A binder at this site on a phosphoribosylglycinamide formyltransferase from the Terrabacteria group faces a mixed surface. Acidic side chains and an arginine lie among nonpolar residues, largely on helices, so covering the nonpolar parts also means finding partners for charged groups or leaving them access to water.

Target sequence: MTPEETAVLDRLRAVCLALPEVEERESHGEPTWFIRGKRTLAMFSSHHHGKRLGFWCPAPEGVQELRMEQDPDVFYRPPYVGVHGWLGVNLDAGPDWEDVEEIVRDAYLKVAPKTLAARLA

The binder is a nanobody (VHH) of 120 residues, with this starting sequence: EVQLVESGGGLVKPGGSLRLSCAASGFTISDYAMAWFRQAPGKEREFVSAISWKGRTYYADSVKGRFTISRDNAKNSLYLQMNSLRAEDTAVYYCAAFEPRRTSLQFKYWGQGTLVTVSS

Predicted complex (target, then binder):
């Protein structure tokens, strides 16, 4: 990985691991964060094999299309999981990390068990 | 105060039609993407349809060709025309507004719901 990719990964890792019961492990060759080791919160995306630098995360049904229409430079349909409504988030342009925190928090609220989600309220 | 108020639900036979309305107050619906969701008893809430800020429409596969979302900006209202109704369309239908200027992945405002029952 380049220094730029490593810096983005380190910042994203901190955002994800700050959330309750989130664990990191490798999935499909990329760092991936799971809630209670089972529910996928986010998957890192490097420039490897033509991918965009950023991450993929679950999104509520309908949100993928709306965000892609509103801000196509930031939001995209990722390969493989995009058919299930996942959202790709492009971080190449030096993201606002407060925005990233909000996006990851919302992905967490989408997939977390109700008891964990209530702790963020 | 922001409110979304759904109406038009009721009992209808299979193959019938209903038109749902959602009146918005406290905000201008043309500034938001608007959507319909539904929740059948014992199931998770699911997406039905959305209309974007620019008027582009999106539909869940299960309702494509049967349901039509529209809005009337002058009346600040959202609509769902439901045709060729089936028993599996039975649910509480919710109107929702998606905030355009935040990076939030959530619909910000929700209505109380209106019940649609499709039964012989």
């Amino acid at each position: 990985m380049t220094p730029e990719e490593t810096a983005v990964l380190d910042r994203l890792r901190a955002v994800c691991l700050a959330l309750p019961e989130v664990e990191e492990r490798e999935s499909h060759g990329e760092p991936t964060w799971f809630i209670r080791g089972k529910r996928t919160l986010a998957m890192f995306s490097s420039h490897h094999h033509g991918k965009r630098l950023g991450f993929w995360c679950p999104a509520p049904e309908g949100v993928q299309e709306l965000r892609m229409e509103q801000d196509p430079d930031v939001f995209y349909r990722p390969p493989y999981v995009g058919v299930h409504g996942w959202l790709g988030v492009n971080l190449d342009a030096g993201p606002d990390w407060e925005d990233v925190e909000e996006i990851v928090r919302d992905a967490y609220l989408k997939v977390a068990p109700k008891t964990l989600a209530a702790r963020l309220a | 105060e922001v409110q979304l108020v759904e109406s038009g639900g009721g009992l209808v036979k299979p193959g019938g039609s209903l038109r749902l309305s959602c009146a918005a107050s406290g905000f201008t619906i043309s500034d938001y993407a608007m959507a319909w969701f539904r929740q059948a008893p014992g199931k998770e809430r699911e997406f039905v349809s959305a209309i974007s800020w620019k008027g582009r429409t999106y539909y869940a596969d299960s309702v494509k060709g049967r349901f039509t979302i529209s809005r009337d900006n002058a009346k600040n209202s959202l609509y769902l025309q439901m045709n060729s109704l089936r028993a599996e369309d039975t649910a509480v239908y919710y109107c929702a507004a998606f905030e355009p200027r935040r990076t939030s992945l959530q619909f910000k405002y929700w209505g109380q719901g209106t019940l649609v029952t499709v039964s012989s």

Numbering is sequential along each chain and follows no antibody scheme. All structures and binding changes described here are computational predictions, not experimental observations. At the start, the nanobody contacts the target mainly through its CDR2 and CDR3 loops. Each step mutates the working design, the best so far, and is compared with it.

## Step 1: Tyr58 to Asn, Leu105 to Lys

Binder Tyr58, in CDR2, lies against target Glu65 and Leu66 and hydrogen-bonds to Glu69. Binder Leu105, in CDR3, sits among target Val63, Leu87, Ile103 and Asp106, with a backbone hydrogen bond to Asp106. The double variant is predicted to bind far worse and is dropped. It has no reliable bound structure. Burying a charge at 105 is a plausible cause, but this step cannot separate the mutations.

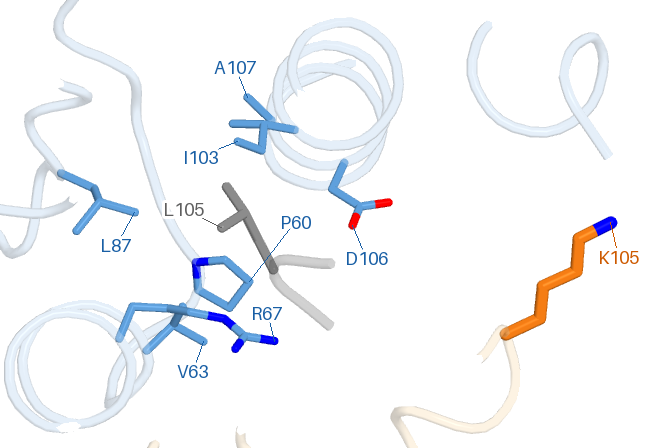
Leu105 to Lys is overlaid on the earlier pose near target Val63, Leu87, Ile103 and Asp106, with the old side chain gray, the new one orange and target residues blue. Only one of the repeated predictions is pictured each time, with dashes for its possible hydrogen bonds; the text goes by what most predictions agree on, which may be fewer bonds.

## Step 2: Arg102 to His

Binder Arg102, in CDR3, forms a salt bridge with target Glu102 and a backbone hydrogen bond to target Arg67. The predicted affinity of the His variant comes out about even with the working design, which stays unchanged. Histidine keeps the backbone bond and hydrogen-bonds to target Glu102, suggesting that the salt bridge is replaceable.

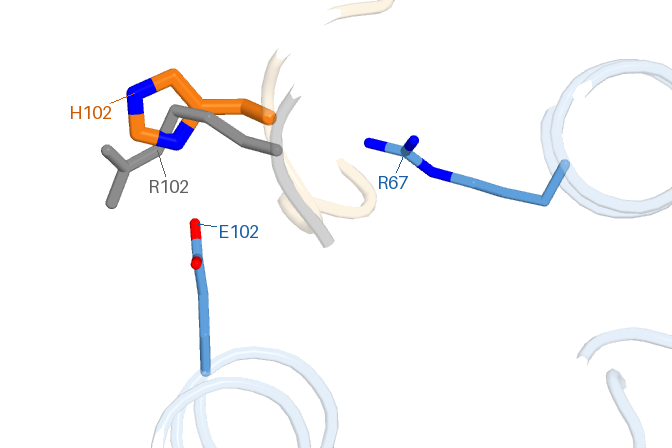
Arg102 to His is shown with target Arg67 and Glu102.

## Step 3: Tyr58 to Phe

This mutation removes the hydroxyl from binder Tyr58, which hydrogen-bonds to target Glu69 and rests on Glu65 and Leu66. It has essentially no effect on computed binding and is not kept. Phenylalanine preserves the packing without the hydrogen bond, which therefore seems to contribute little.

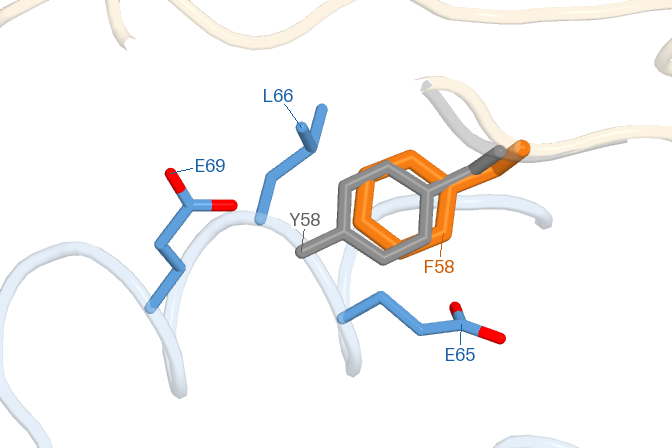
Tyr58 to Phe is shown with target Glu65, Leu66 and Glu69.

## Step 4: Ser52 to Ala, Gln106 to Arg

Binder Ser52, in CDR2, hydrogen-bonds to target Glu69, and binder Gln106, in CDR3, touches and hydrogen-bonds to target Asp106. The variant is predicted to bind about as well, and neither mutation is retained. Ala52 still touches target Glu69, while Arg106 forms salt bridges with target Glu102 and Asp106. A gain may offset a loss, or both changes may matter little because water competes for these polar groups.

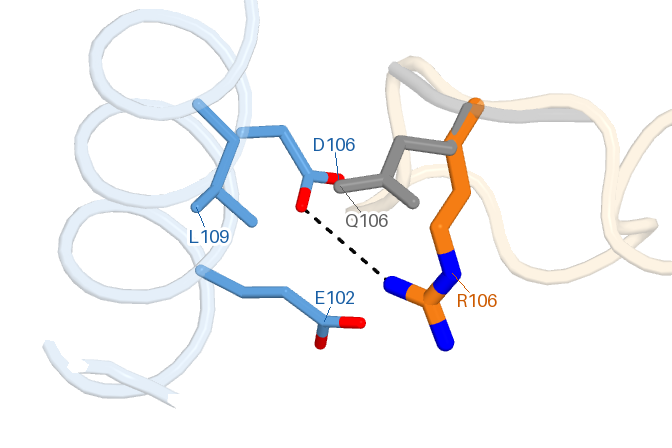
Gln106 to Arg is shown with target Glu102, Asp106 and Leu109.

## Step 5: Ala33 to Val, Gln106 to Asp

Binder Ala33, in CDR1, touches target Leu66, while binder Gln106 pairs with target Asp106. The modelled affinity falls far behind that of the working design, and the variant is discarded. Its contacts cannot be assigned with confidence. The new aspartate could repel target Asp106, valine could crowd target Leu66, or both.

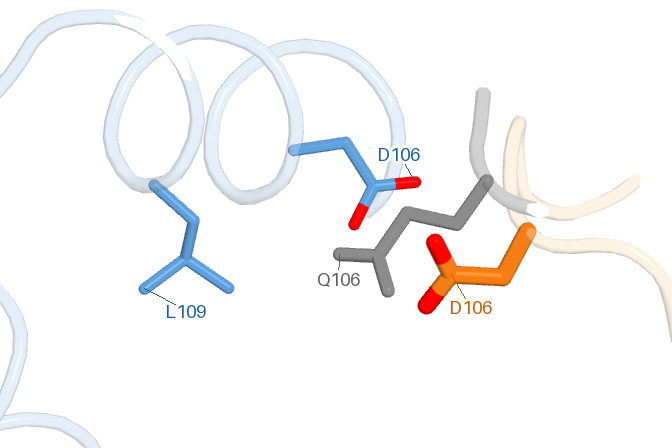
Gln106 to Asp is shown with target Asp106 and Leu109.

## Step 6: Leu105 to Arg

Binder Leu105, which contacts target Val63, Leu87, Ile103 and Asp106, now changes alone. The mutation is strongly unfavorable for predicted binding, so leucine stays. No dependable complex emerges. Although target Asp106 is close by, the surroundings are mostly nonpolar and probably cannot compensate for stripping water from a long, charged side chain.

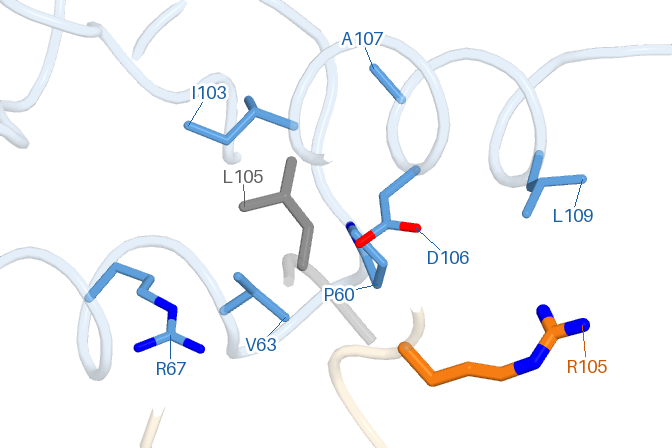
Leu105 to Arg is overlaid on the earlier pose near target Val63, Ile103 and Asp106.

## Step 7: Arg102 to Leu

A nonpolar side chain replaces binder Arg102, the partner of target Glu102 and Arg67. The Leu variant is expected to bind about as well and is not adopted. Leucine only grazes target Arg67 and Gln70, with neither the salt bridge nor the backbone hydrogen bond. Arginine apparently offers little net benefit here.

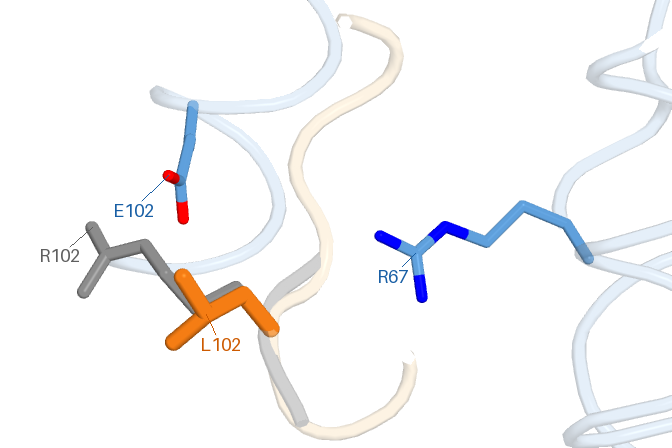
Arg102 to Leu is shown with target Arg67 and Glu102.

## Step 8: Arg56 to Tyr, Leu105 to Lys

Binder Arg56, in CDR2, leans on target Glu69, and binder Leu105 occupies the patch around target Val63 and Ile103. Predicted affinity comes out far behind the working design, and both mutations are dropped. The variant cannot be placed reliably on the target. Tyr56 is not tested alone, but the resemblance to steps 1 and 6 points to the charge at 105.

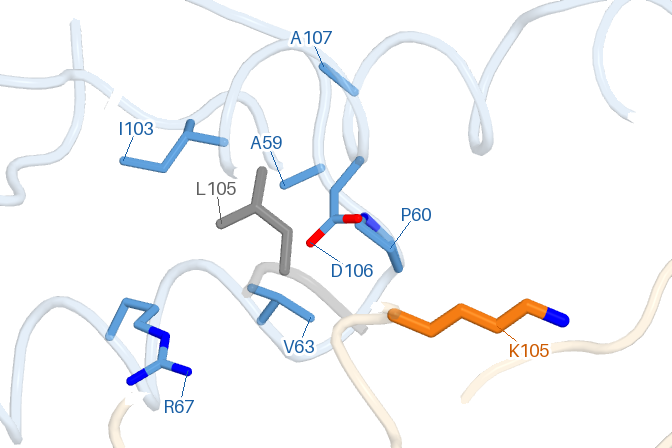
Leu105 to Lys is overlaid on the earlier pose near target Ala59, Val63, Ile103 and Asp106.

## Step 9: Ser104 to Glu

Binder Ser104, in CDR3, touches target Glu102, hydrogen-bonds to Asp106 and makes a backbone hydrogen bond to Arg67. Glutamate is computed to be highly unfavorable, and serine remains. The bound arrangement is uncertain, but a longer, negative side chain between acidic target residues would probably bring both crowding and repulsion.

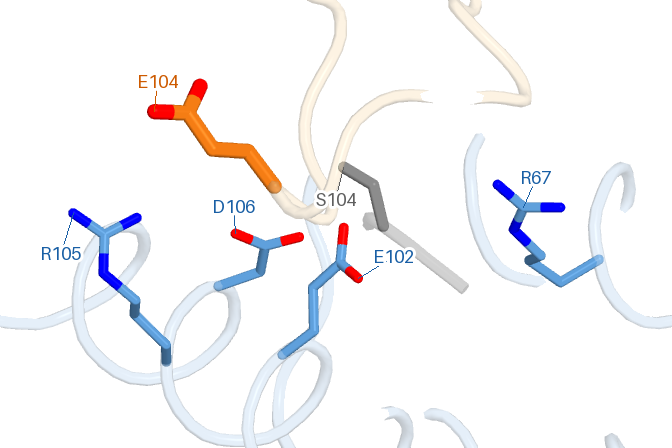
Ser104 to Glu is overlaid on the earlier pose near target Arg67, Glu102, Arg105 and Asp106.

## Step 10: Phe98 to Ala

Binder Phe98, in CDR3, covers target Val63, Leu66 and Arg67. The Ala variant is predicted to bind far worse and is set aside. It yields no convincing bound structure. A methyl group cannot fill the space of an aromatic ring, so lost packing is the likely cause.

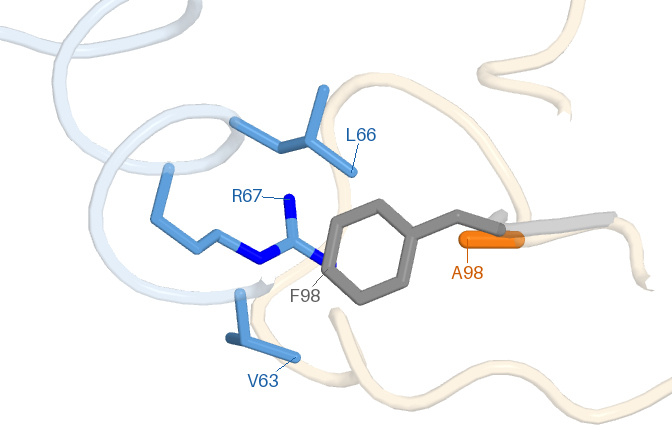
Phe98 to Ala is overlaid on the earlier pose near target Val63, Leu66 and Arg67.

## Step 11: Thr103 to Tyr

Binder Thr103, in CDR3, rests against target Asp99 and Ile103. The predicted affinity of the Tyr variant comes out ahead, and it becomes the working design. Tyrosine keeps those contacts, reaches target Val74 and Phe75, and hydrogen-bonds to target Asp71. Its ring appears to cover nonpolar surface beyond the reach of threonine while bringing a hydroxyl to an acidic partner.

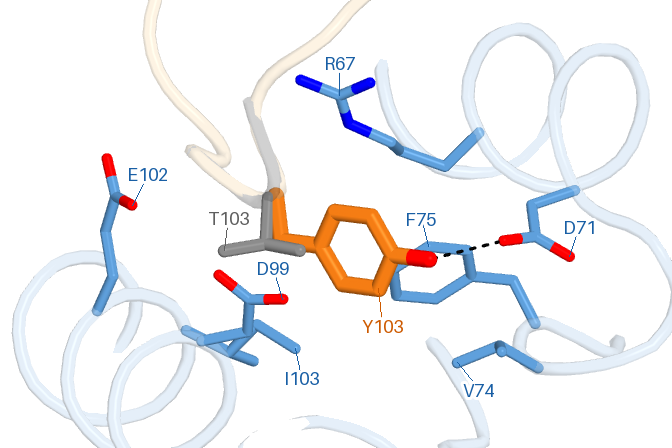
Thr103 to Tyr is shown with target Asp71, Val74, Phe75, Asp99 and Ile103.

## Step 12: Ser52 to Tyr, Tyr103 to His

Binder Ser52 hydrogen-bonds to target Glu69, and the new binder Tyr103 spans target Asp71, Val74, Phe75, Asp99 and Ile103. The pair is strongly unfavorable in the prediction and is not carried forward. No trustworthy contacts are available. Tyrosine may be too bulky at 52, or the smaller, more polar histidine may fit poorly at 103.

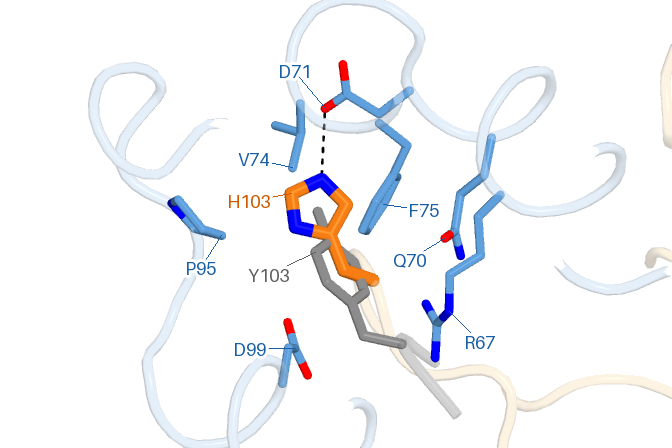
Tyr103 to His is shown with target Asp71, Val74, Phe75, Pro95 and Asp99.

## Step 13: Arg102 to Thr

In the working design, binder Arg102 retains its backbone hydrogen bond to target Arg67 but no longer has its salt bridge. The Thr variant is predicted to bind better and becomes the working design. Threonine keeps that bond, adds a side-chain hydrogen bond to target Arg67 and gains a backbone bond to target Gln70. Nearby, binder Tyr103 now touches target Gln70, and binder Leu105 reaches target Ala59.

A short hydroxyl-bearing side chain may let the loop settle closer. Histidine and leucine give no such gain, although both are tested without Tyr103.

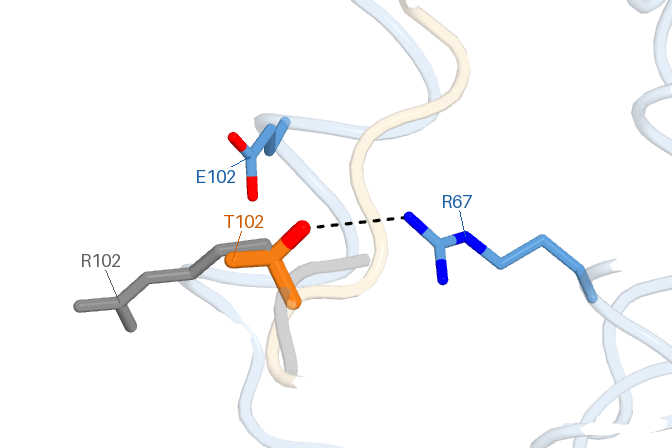
Arg102 to Thr is shown with target Arg67 and Glu102.

## Step 14: Tyr103 to Leu, Gln106 to Arg

Binder Tyr103 now contacts target Gln70, Val74, Phe75, Pro95, Asp99 and Ile103 and hydrogen-bonds to Asp71. Binder Gln106 still bonds to target Asp106. Computed affinity comes out about even, so the working design stands.

Leu103 keeps part of the packing without the hydrogen bond, and binder Pro100 and Thr102 lose their backbone bonds to target Gln70. Meanwhile, Arg106 forms salt bridges with target Glu102 and Asp106, and binder Leu105 gains contact with target Arg67, Phe75 and Leu87. These gains and losses may cancel.

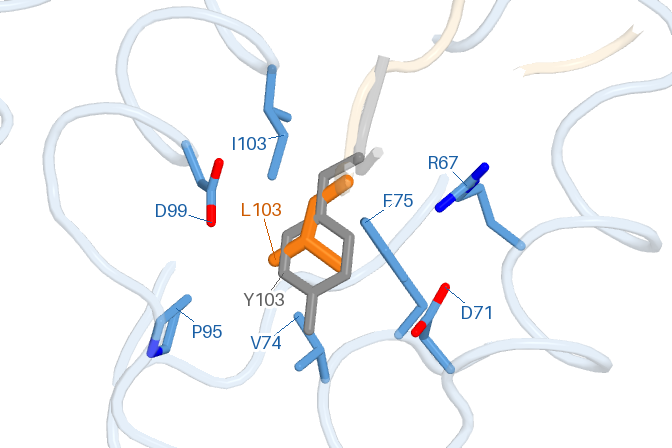
Tyr103 to Leu is shown with target Asp71, Val74, Phe75, Asp99 and Ile103.

## Step 15: Ser104 to Ile, Leu105 to Val

Binder Ser104 bonds to target Arg67 and Asp106 beside Glu102, while binder Leu105 lies against target Ala59, Val63, Ile103 and Asp106. The combination is predicted to be very unfavorable and is dropped. Its binding geometry is unresolved. Isoleucine puts bulk in place of a hydrogen-bonding hydroxyl, and valine has less reach than leucine, so either could be responsible.

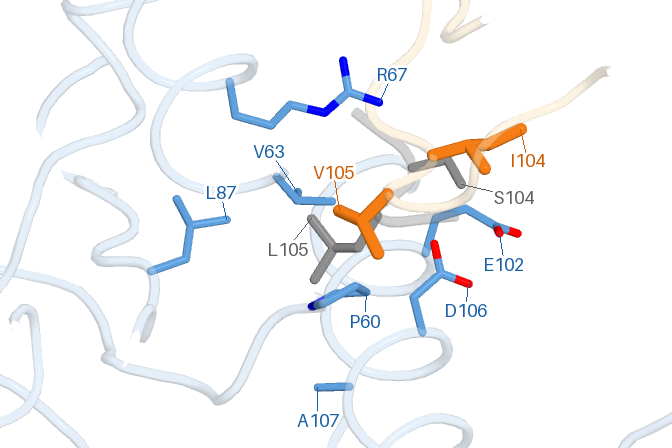
Ser104 to Ile and Leu105 to Val are shown with target Val63, Arg67, Leu87, Glu102 and Asp106.

## Step 16: Tyr58 to Leu, Pro100 to Lys

Binder Tyr58 rests on target Glu65 and Leu66 and bonds to Glu69, while binder Pro100, in CDR3, makes a backbone hydrogen bond to target Gln70. The variant is predicted to bind better, and both mutations enter the working design. Leu58 keeps the packing without the hydrogen bond, and Lys100 keeps the backbone bond. These contacts do not explain the gain. Lysine might complement the acidic surface or relax the loop, but neither mutation is tested alone.

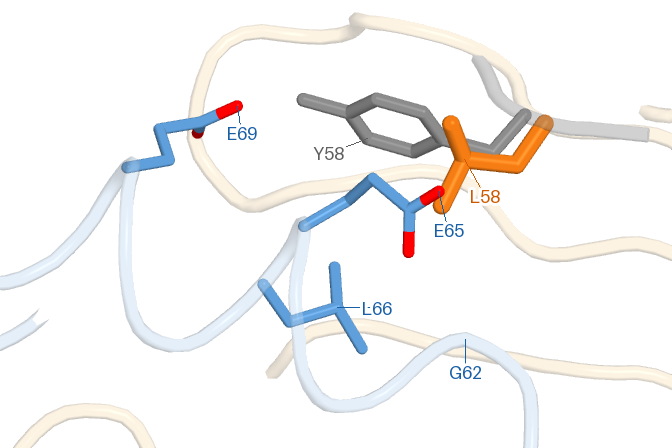
Tyr58 to Leu is shown with target Gly62, Glu65, Leu66 and Glu69.

## The resulting design

The best design carries Tyr58 to Leu, Pro100 to Lys, Arg102 to Thr and Thr103 to Tyr. It is predicted to bind far better than the starting nanobody, and its interface is modelled with confidence.

Final sequence: EVQLVESGGGLVKPGGSLRLSCAASGFTISDYAMAWFRQAPGKEREFVSAISWKGRTLYADSVKGRFTISRDNAKNSLYLQMNSLRAEDTAVYYCAAFEKRTYSLQFKYWGQGTLVTVSS

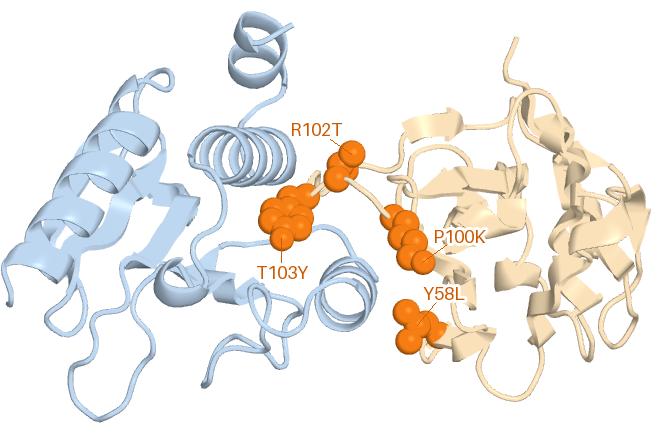
The final complex is shown with the target pale blue, the binder pale orange and the side chains that differ from the start as orange spheres.

## What the predictions favor

The predictions favor a binder whose CDR3 covers the target's nonpolar patches: Phe98 over target Val63 and Leu66, Leu105 against target Val63 and Ile103, and a large side chain at 103. Tyrosine is the best supported there, reaching target Val74, Phe75 and Asp71, while leucine holds even when accompanied by Arg106. Between these anchors, the favored residues are small and polar, with binder Thr102 and Ser104 together bonding to target Arg67, Gln70 and Asp106.

The rest of the interface allows some choice. Binder position 58 accepts tyrosine or phenylalanine against target Glu65 and Leu66, and leucine there is favored together with Lys100. Salt bridges from binder positions 102 and 106 bring no clear predicted advantage, despite the acidic site.

The predictions argue against a positive charge at binder position 105, glutamate at 104 and removal of the ring at 98. Added bulk at 33, 52 or 104, histidine at 103, valine at 105 and aspartate at 106 also call for caution, although each appears only in a double mutation.